Client: A tryptophan on one of the target's helices stands out in this site, amid many acidic residues. The target is a DUF4085 family protein from Anoxybacillus, possibly just one domain: MVKYYTFELWGDQSPEAEKQWLRNDKAYYERVKFLKKRISDEAYKILVEKGFHDYTLNEFKVIQEGYDFRKWKIKVEMVVTNEIETWKIKVENVKKIFINHNGTSDDTGFDDWGYEELLDVDESTLSFEILFASGSTILLHFPNNNIFVKQIK

My starting design is an 80-residue minibinder: EERYPFRGRYGGYDADYRVIIPDADLEDLGLKRVRLNVRARDADDELHAFTVFKHVHLRRDDDGNLWVRTHHREPWVRIA

Structure prediction before any mutation:
Amino acid sequence: MVKYYTFELWGDQSPEAEKQWLRNDKAYYERVKFLKKRISDEAYKILVEKGFHDYTLNEFKVIQEGYDFRKWKIKVEMVVTNEIETWKIKVENVKKIFINHNGTSDDTGFDDWGYEELLDVDESTLSFEILFASGSTILLHFPNNNIFVKQIK
Amino acid sequence: EERYPFRGRYGGYDADYRVIIPDADLEDLGLKRVRLNVRARDADDELHAFTVFKHVHLRRDDDGNLWVRTHHREPWVRIA
């Protein structure tokens, strides 16, 4: 579950919710800065400082590849776009994939990419979680230095 | 429906918006998926013009003015 940018706070226009969102935003940035050395400078710049608010998730691929006898690695590739820019996000050595999607009656799919959270699971494992405007979430766990971004348009 | 021009940011670029808000959403404000006409210039000064449906925050202040925000980190902009 997302910890800082929650679906409930995103939709709540009360002054109390606005204050809580701002506290959570500050708390997230204070926490995530300690992860800066656990991913590349480019990945930190794009996933933490820029973000993908209002992008559309065009592709989500799970790829399982053999690398030794009875040994497999899983990677995830995502393509996101906002009409101007298109980015590829690649996550290697994925340890957990959890997708919570409750479809909508209007066929909007996941809807807008709202907010993303990069957090630590432990000293060697990170999590990346996406909250969509549909209320759906995608959660990935992966080792340090195994998340990459590249602009492809 | 009502249509309001405003300036803001889109994908890190300065943008001229026109937000198109159905009357139902004007009577029940908050986080709404609305039609936006967007005109933005990228880093190479190339103009992009398009229409999208995106979630925006809509509120009315104590004086009855209508405000929009396209992102929590963007300032509120008065549109009416």

Consultant: That is the target's W10, which meets the binder's L31, H57 and H72. Every structure and effect here is computed, not measured. Each mutant is built on, and compared with, the best design so far, the incumbent.

Client: Is L to N at position 31 an upgrade?

Consultant: No, it's predicted to be a sideways move, so the incumbent stays. Leucine rests against the target's W10 and G11, while asparagine only grazes its Q13. That packing seems dispensable.

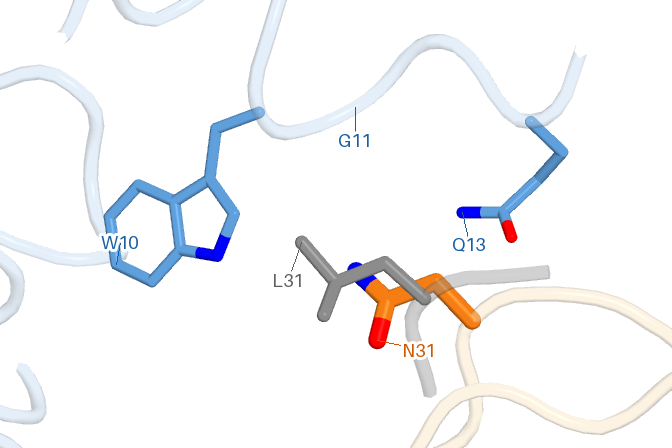
L to N at position 31 near W10, G11 and Q13, with the old side chain gray, the new one orange and target residues blue. In every panel, a dashed line is a polar contact in that particular model; the text goes by what most predictions agree on, which may be fewer bonds.

Client: Would E to R at position 27 with A to E at position 49 improve our design?

Consultant: Yes, a large predicted improvement, and this becomes the incumbent. Neither position, one helical and one on a strand, holds a target contact before or after. The binder's L58 gains a backbone hydrogen bond to the target's Q13, but neither substitution can be credited alone.

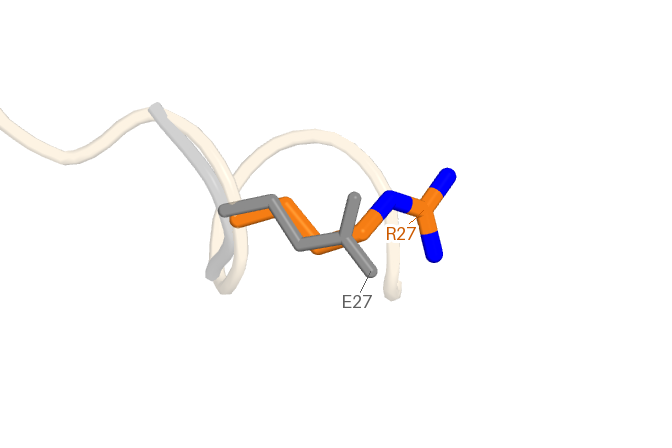
E to R at position 27, with no target residue close enough to draw.

Client: Would A to D at position 43 be a gain or a loss?

Consultant: A predicted gain, and it is carried forward. Neither side chain in this loop steadily touches the target, so contacts don't explain it.

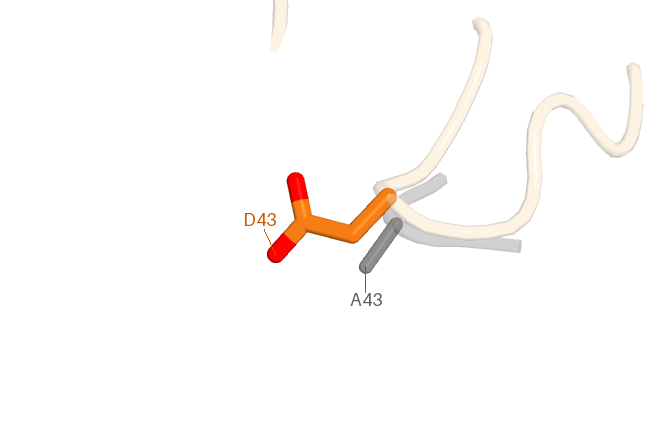
A to D at position 43, with no target residue within drawing range.

Client: What do you expect L to M at position 31 to do to binding?

Consultant: Probably weaken it, so leucine stays. Methionine covers the same target residues, W10 and G11. Since asparagine gives up that packing at no apparent cost, the reason is unclear.

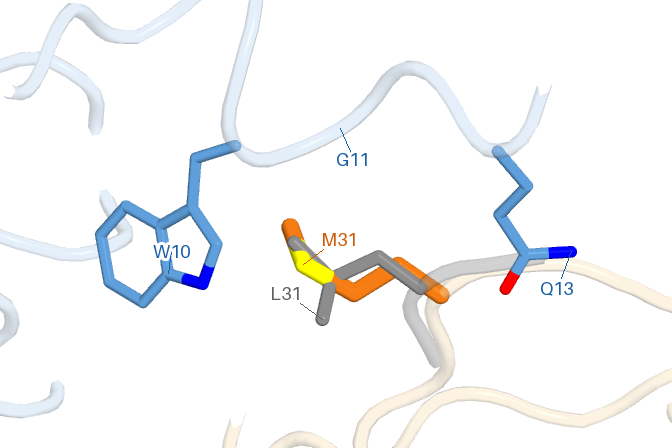
L to M at position 31 beside the target's W10, G11 and Q13.

Client: Suppose we introduce K to R at position 54. What happens?

Consultant: Probably little change, and lysine stays. Both strand residues form a salt bridge with the target's D112 and hydrogen-bond to the backbone of its D54. Arginine drops a hydrogen bond to the target's T56, suggesting that charge matters more.

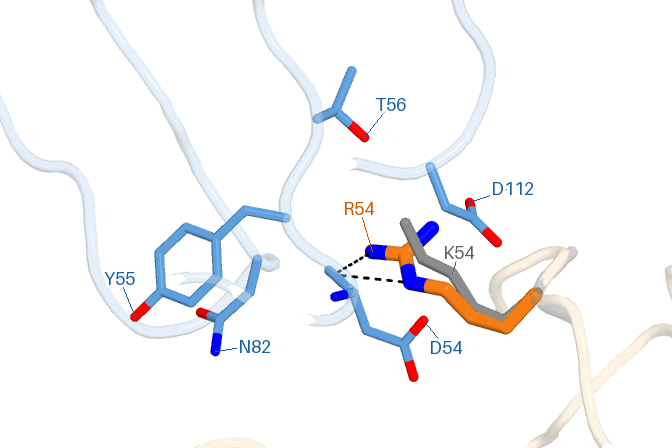
K to R at position 54 among the target's D54, T56 and D112.

Client: How does H to V at position 71 stack up against the incumbent?

Consultant: Far behind in the predictions. This loop position still touches the target's H53 and Y115, but a small branched side chain may cover their rings poorly. The binder's R73 also loses its salt bridge to the target's D25.

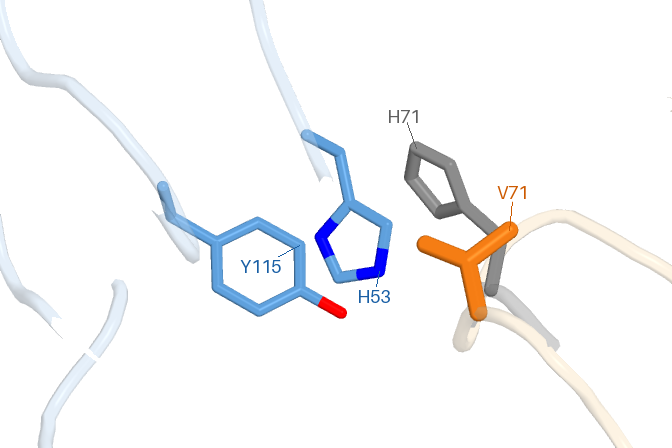
H to V at position 71 beside the target's H53 and Y115.

Client: Is R to K at position 33 an upgrade?

Consultant: No, a predicted downgrade. Both reach from the strand to pair with the target's D111, though arginine's longer, forked side chain may do so better. The binder's K54 and H55 also lose their respective contacts with the target's T56 and A133.

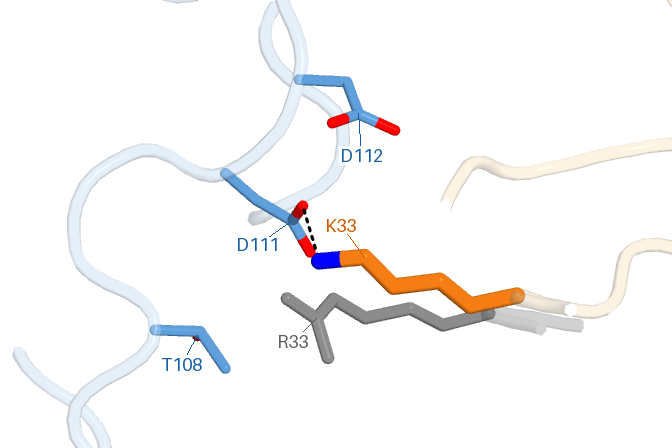
R to K at position 33 near the target's T108, D111 and D112.

Client: Would swapping in H to W at position 71 improve things?

Consultant: Yes, a predicted improvement, and we keep it. Tryptophan meets the same target residues, H53 and Y115, although the binder's T70 loses a backbone hydrogen bond to that H53. Valine, histidine and tryptophan rank in rising order, suggesting that a broad aromatic face suits this patch.

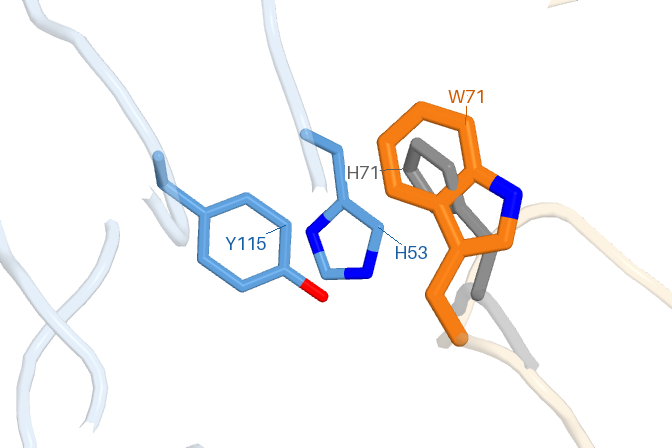
H to W at position 71 beside the target's H53 and Y115.

Client: Is F to L at position 50 a gain or a loss?

Consultant: Neither, as modelled, so phenylalanine stays. Both lie against the target's E83 and I84, though the binder's V52 slips off E83 in the mutant. This strand position apparently needs no ring.

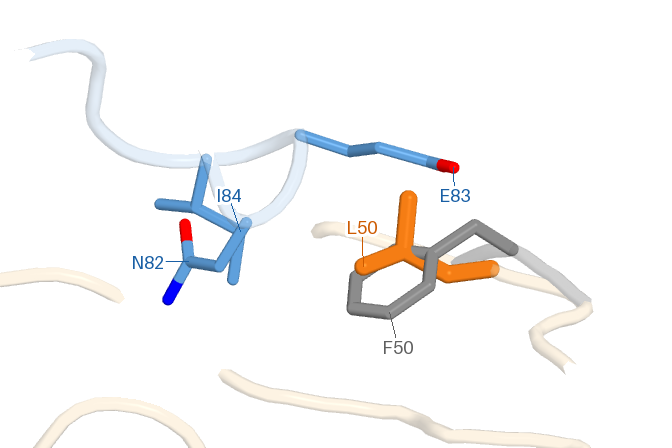
F to L at position 50 near the target's N82, E83 and I84.

Client: What would G to N at position 30 plus V to Y at position 52 do to binding?

Consultant: Probably weaken it greatly. Position 30 only brushes the target's Q13 either way. Valine touches the target's E83, whereas tyrosine hydrogen-bonds to its D54, and the binder's K54 trades its D112 salt bridge for one with D54. Crowding is plausible, but the substitutions can't be separated.

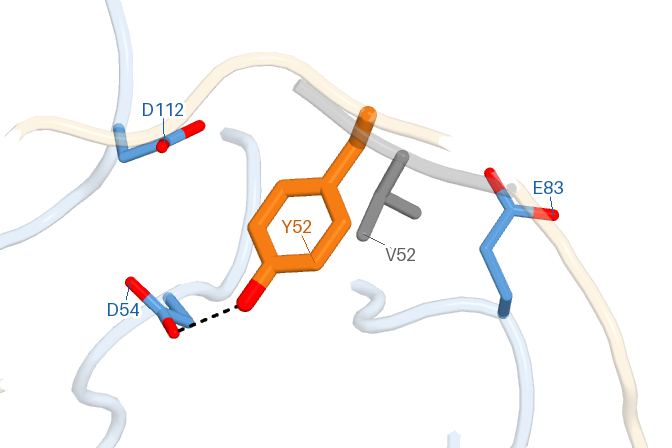
V to Y at position 52 among the target's D54, E83 and D112.

Client: Suppose we combine R to E at position 27 with W to H at position 71?

Consultant: Binding would probably weaken, so neither reversal is kept. Position 27 still has no steady contact. Histidine retains the target's H53 but loses its Y115, which fits tryptophan's earlier advantage, though position 27 may contribute.

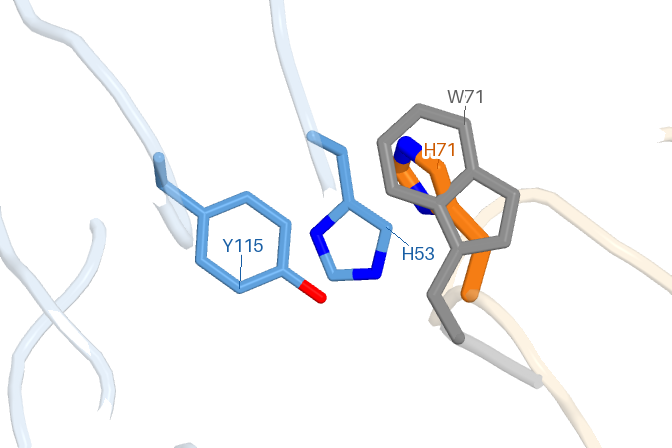
W to H at position 71 beside the target's H53 and Y115.

Client: How does R to L at position 69 compare with the incumbent?

Consultant: Far behind, as computed. Arginine on this strand forms a salt bridge with the target's E18, while uncharged leucine finds no partner. The binder's R59 takes over E18, apparently without compensating, and its H72 leaves the target's W10.

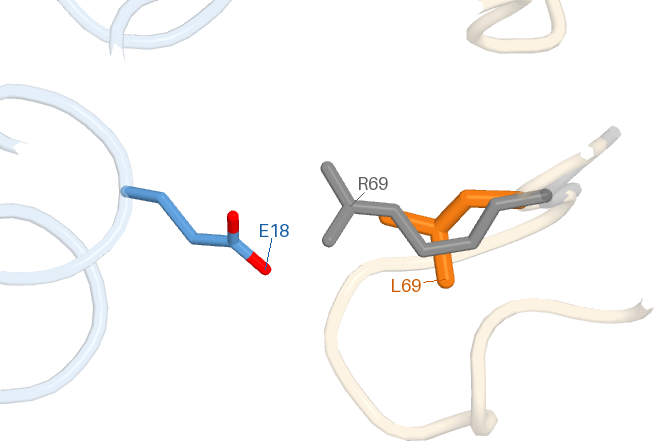
R to L at position 69 near the target's E18.

Client: Is R to Q at position 59 an upgrade?

Consultant: No, a predicted sideways move, so arginine stays. Both strand residues merely skim the target's Q13, so this charge seems to contribute little.

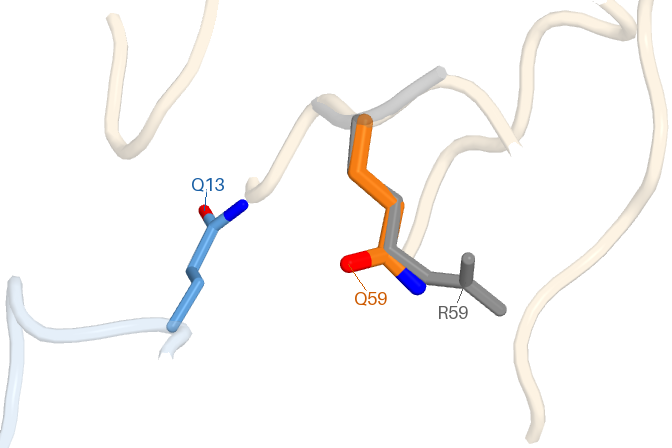
R to Q at position 59 near the target's Q13.

Client: Would K to E at position 54 improve our design?

Consultant: No, a large predicted setback. The salt bridge to the target's D112 disappears, and glutamate sits near the like charge of its D54. The binder's H55 also loses its backbone hydrogen bond to D112. With arginine tolerated, this acidic patch appears to want a positive partner.

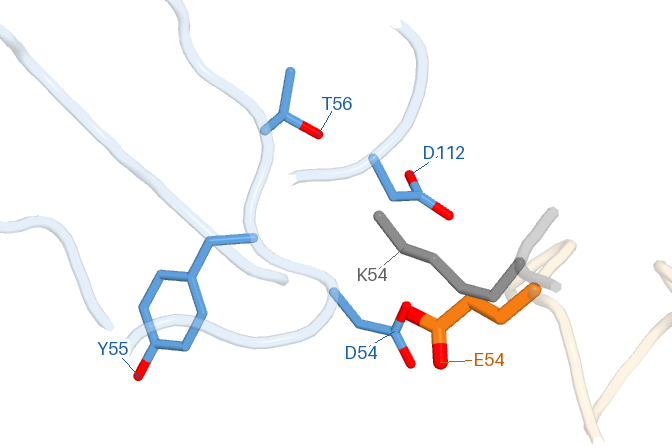
K to E at position 54 among the target's D54, T56 and D112.

Client: Would H to I at position 72 be a gain or a loss?

Consultant: A large predicted loss. This loop histidine nestles against the target's W10 and W21 and hydrogen-bonds to its Y115. Isoleucine touches the target's W21, L22, D25 and Y115, but loses W10 and the hydrogen bond. A flat, polar ring seems to matter more than wider contact.

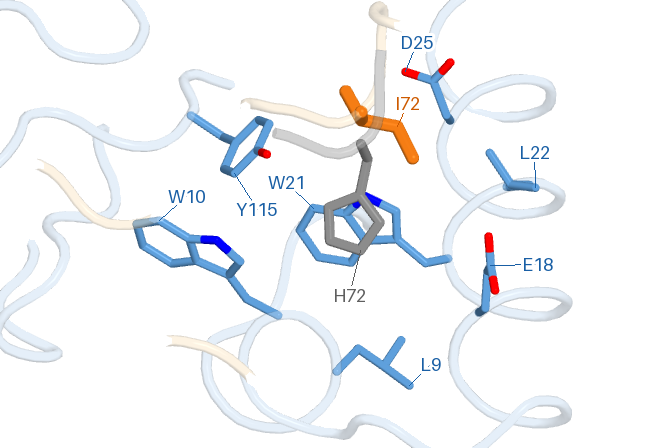
H to I at position 72 among the target's W10, W21, L22, D25 and Y115.

Client: What do you expect from Y to R at position 13?

Consultant: Probably weaker binding. Tyrosine on this strand lies against the target's I84 and E85 and hydrogen-bonds to E85. Arginine touches both and forms a salt bridge with E85, but perhaps covers the hydrophobic I84 less well.

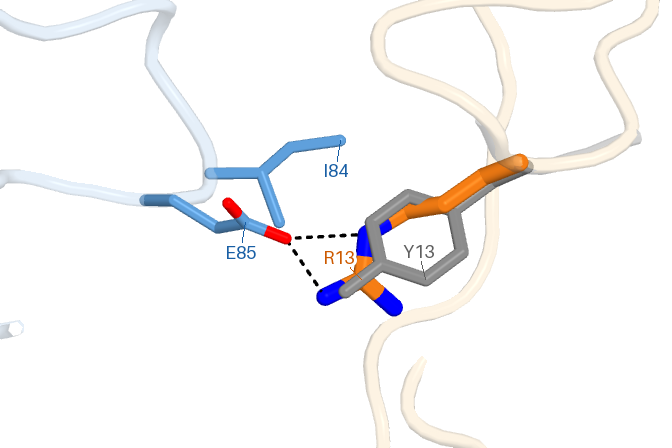
Y to R at position 13 beside the target's I84 and E85.

Client: Suppose it is Y to E at position 13 instead?

Consultant: Binding would probably weaken sharply. Glutamate holds neither the target's I84 nor its E85, plausibly because it lacks a ring and is repelled by E85.

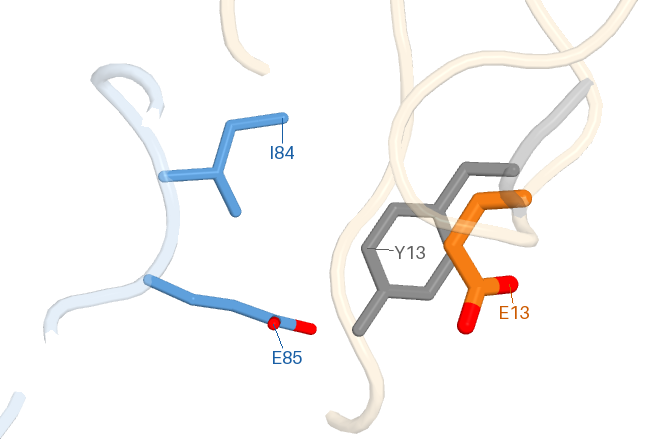
Y to E at position 13 beside the target's I84 and E85.

Client: How does F to Y at position 53 with R to I at position 69 stack up?

Consultant: Far behind in the predictions. In the incumbent, F53 grazes the target's D112 and R69 pairs with its E18. The mutant has no reliable placement, so its contacts can't be read. Losing R69's charge is a suspect, given the leucine result, but tyrosine may share the blame.

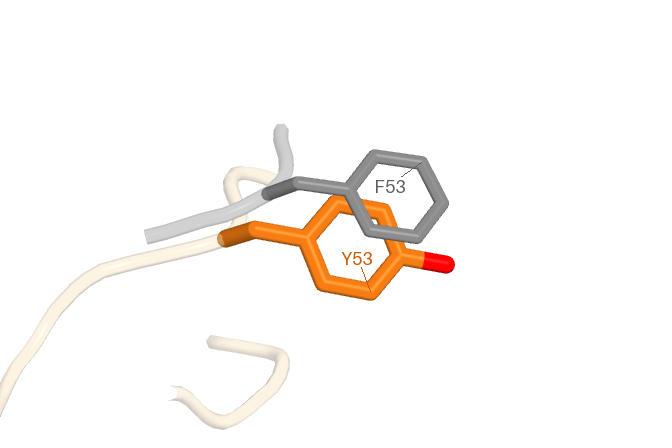
F to Y at position 53, with no target residue drawn.

Client: Is F to Y at position 50 an upgrade?

Consultant: No, a large predicted downgrade. Phenylalanine rests on the target's E83 and I84, while the mutant can't be positioned with confidence. Since leucine is tolerated, the added hydroxyl may be too bulky or polar here.

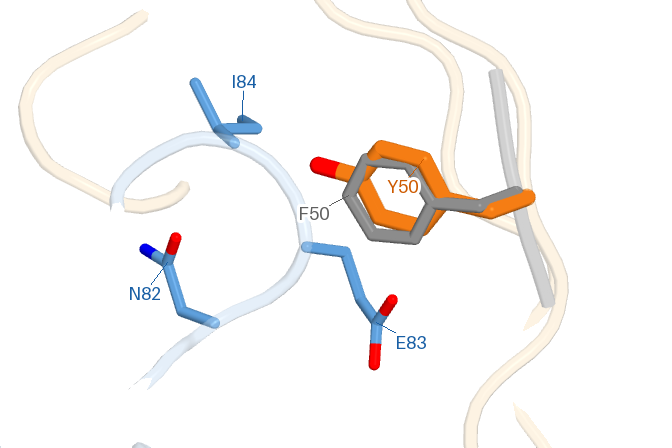
F to Y at position 50 near the target's N82, E83 and I84.

Client: Which design is best overall?

Consultant: The one with E to R at position 27, A to D at position 43, A to E at position 49 and H to W at position 71. It is predicted to be far better than the start, with a confidently modelled interface: EERYPFRGRYGGYDADYRVIIPDADLRDLGLKRVRLNVRARDDDDELHEFTVFKHVHLRRDDDGNLWVRTWHREPWVRIA

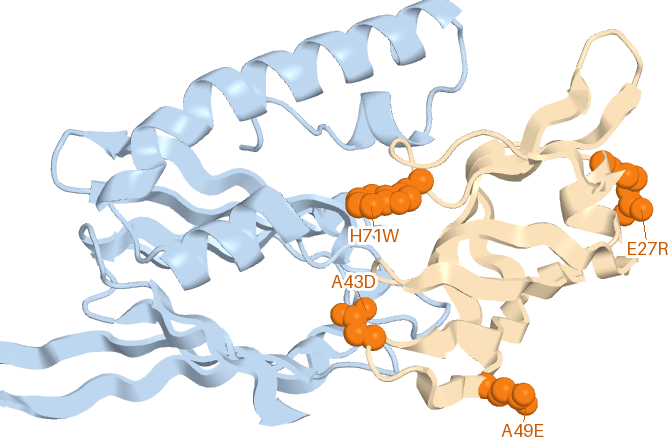
The final complex, with the target pale blue, the binder pale orange and the substituted side chains as orange spheres.

Client: What does this target want from a binder?

Consultant: The predictions favor positive side chains facing its acids: lysine or arginine at binder position 54 for D54 and D112, arginine at 33 for D111, and arginine at 69 for E18. They favor rings too: tryptophan at 71 against the target's H53 and Y115, histidine at 72 by its W10 and W21, and tyrosine at 13 over its I84 and E85. Binder position 50 takes phenylalanine or leucine. The binder's Y10, H55, H57 and R73 also make contacts, but remain untested.

The predictions argue against glutamate at binder positions 13 and 54, aliphatic replacements at 69, 71 and 72, tyrosine at 50 and methionine at 31. They also favor keeping D43 and the R27 and E49 pair, although none steadily touches the target.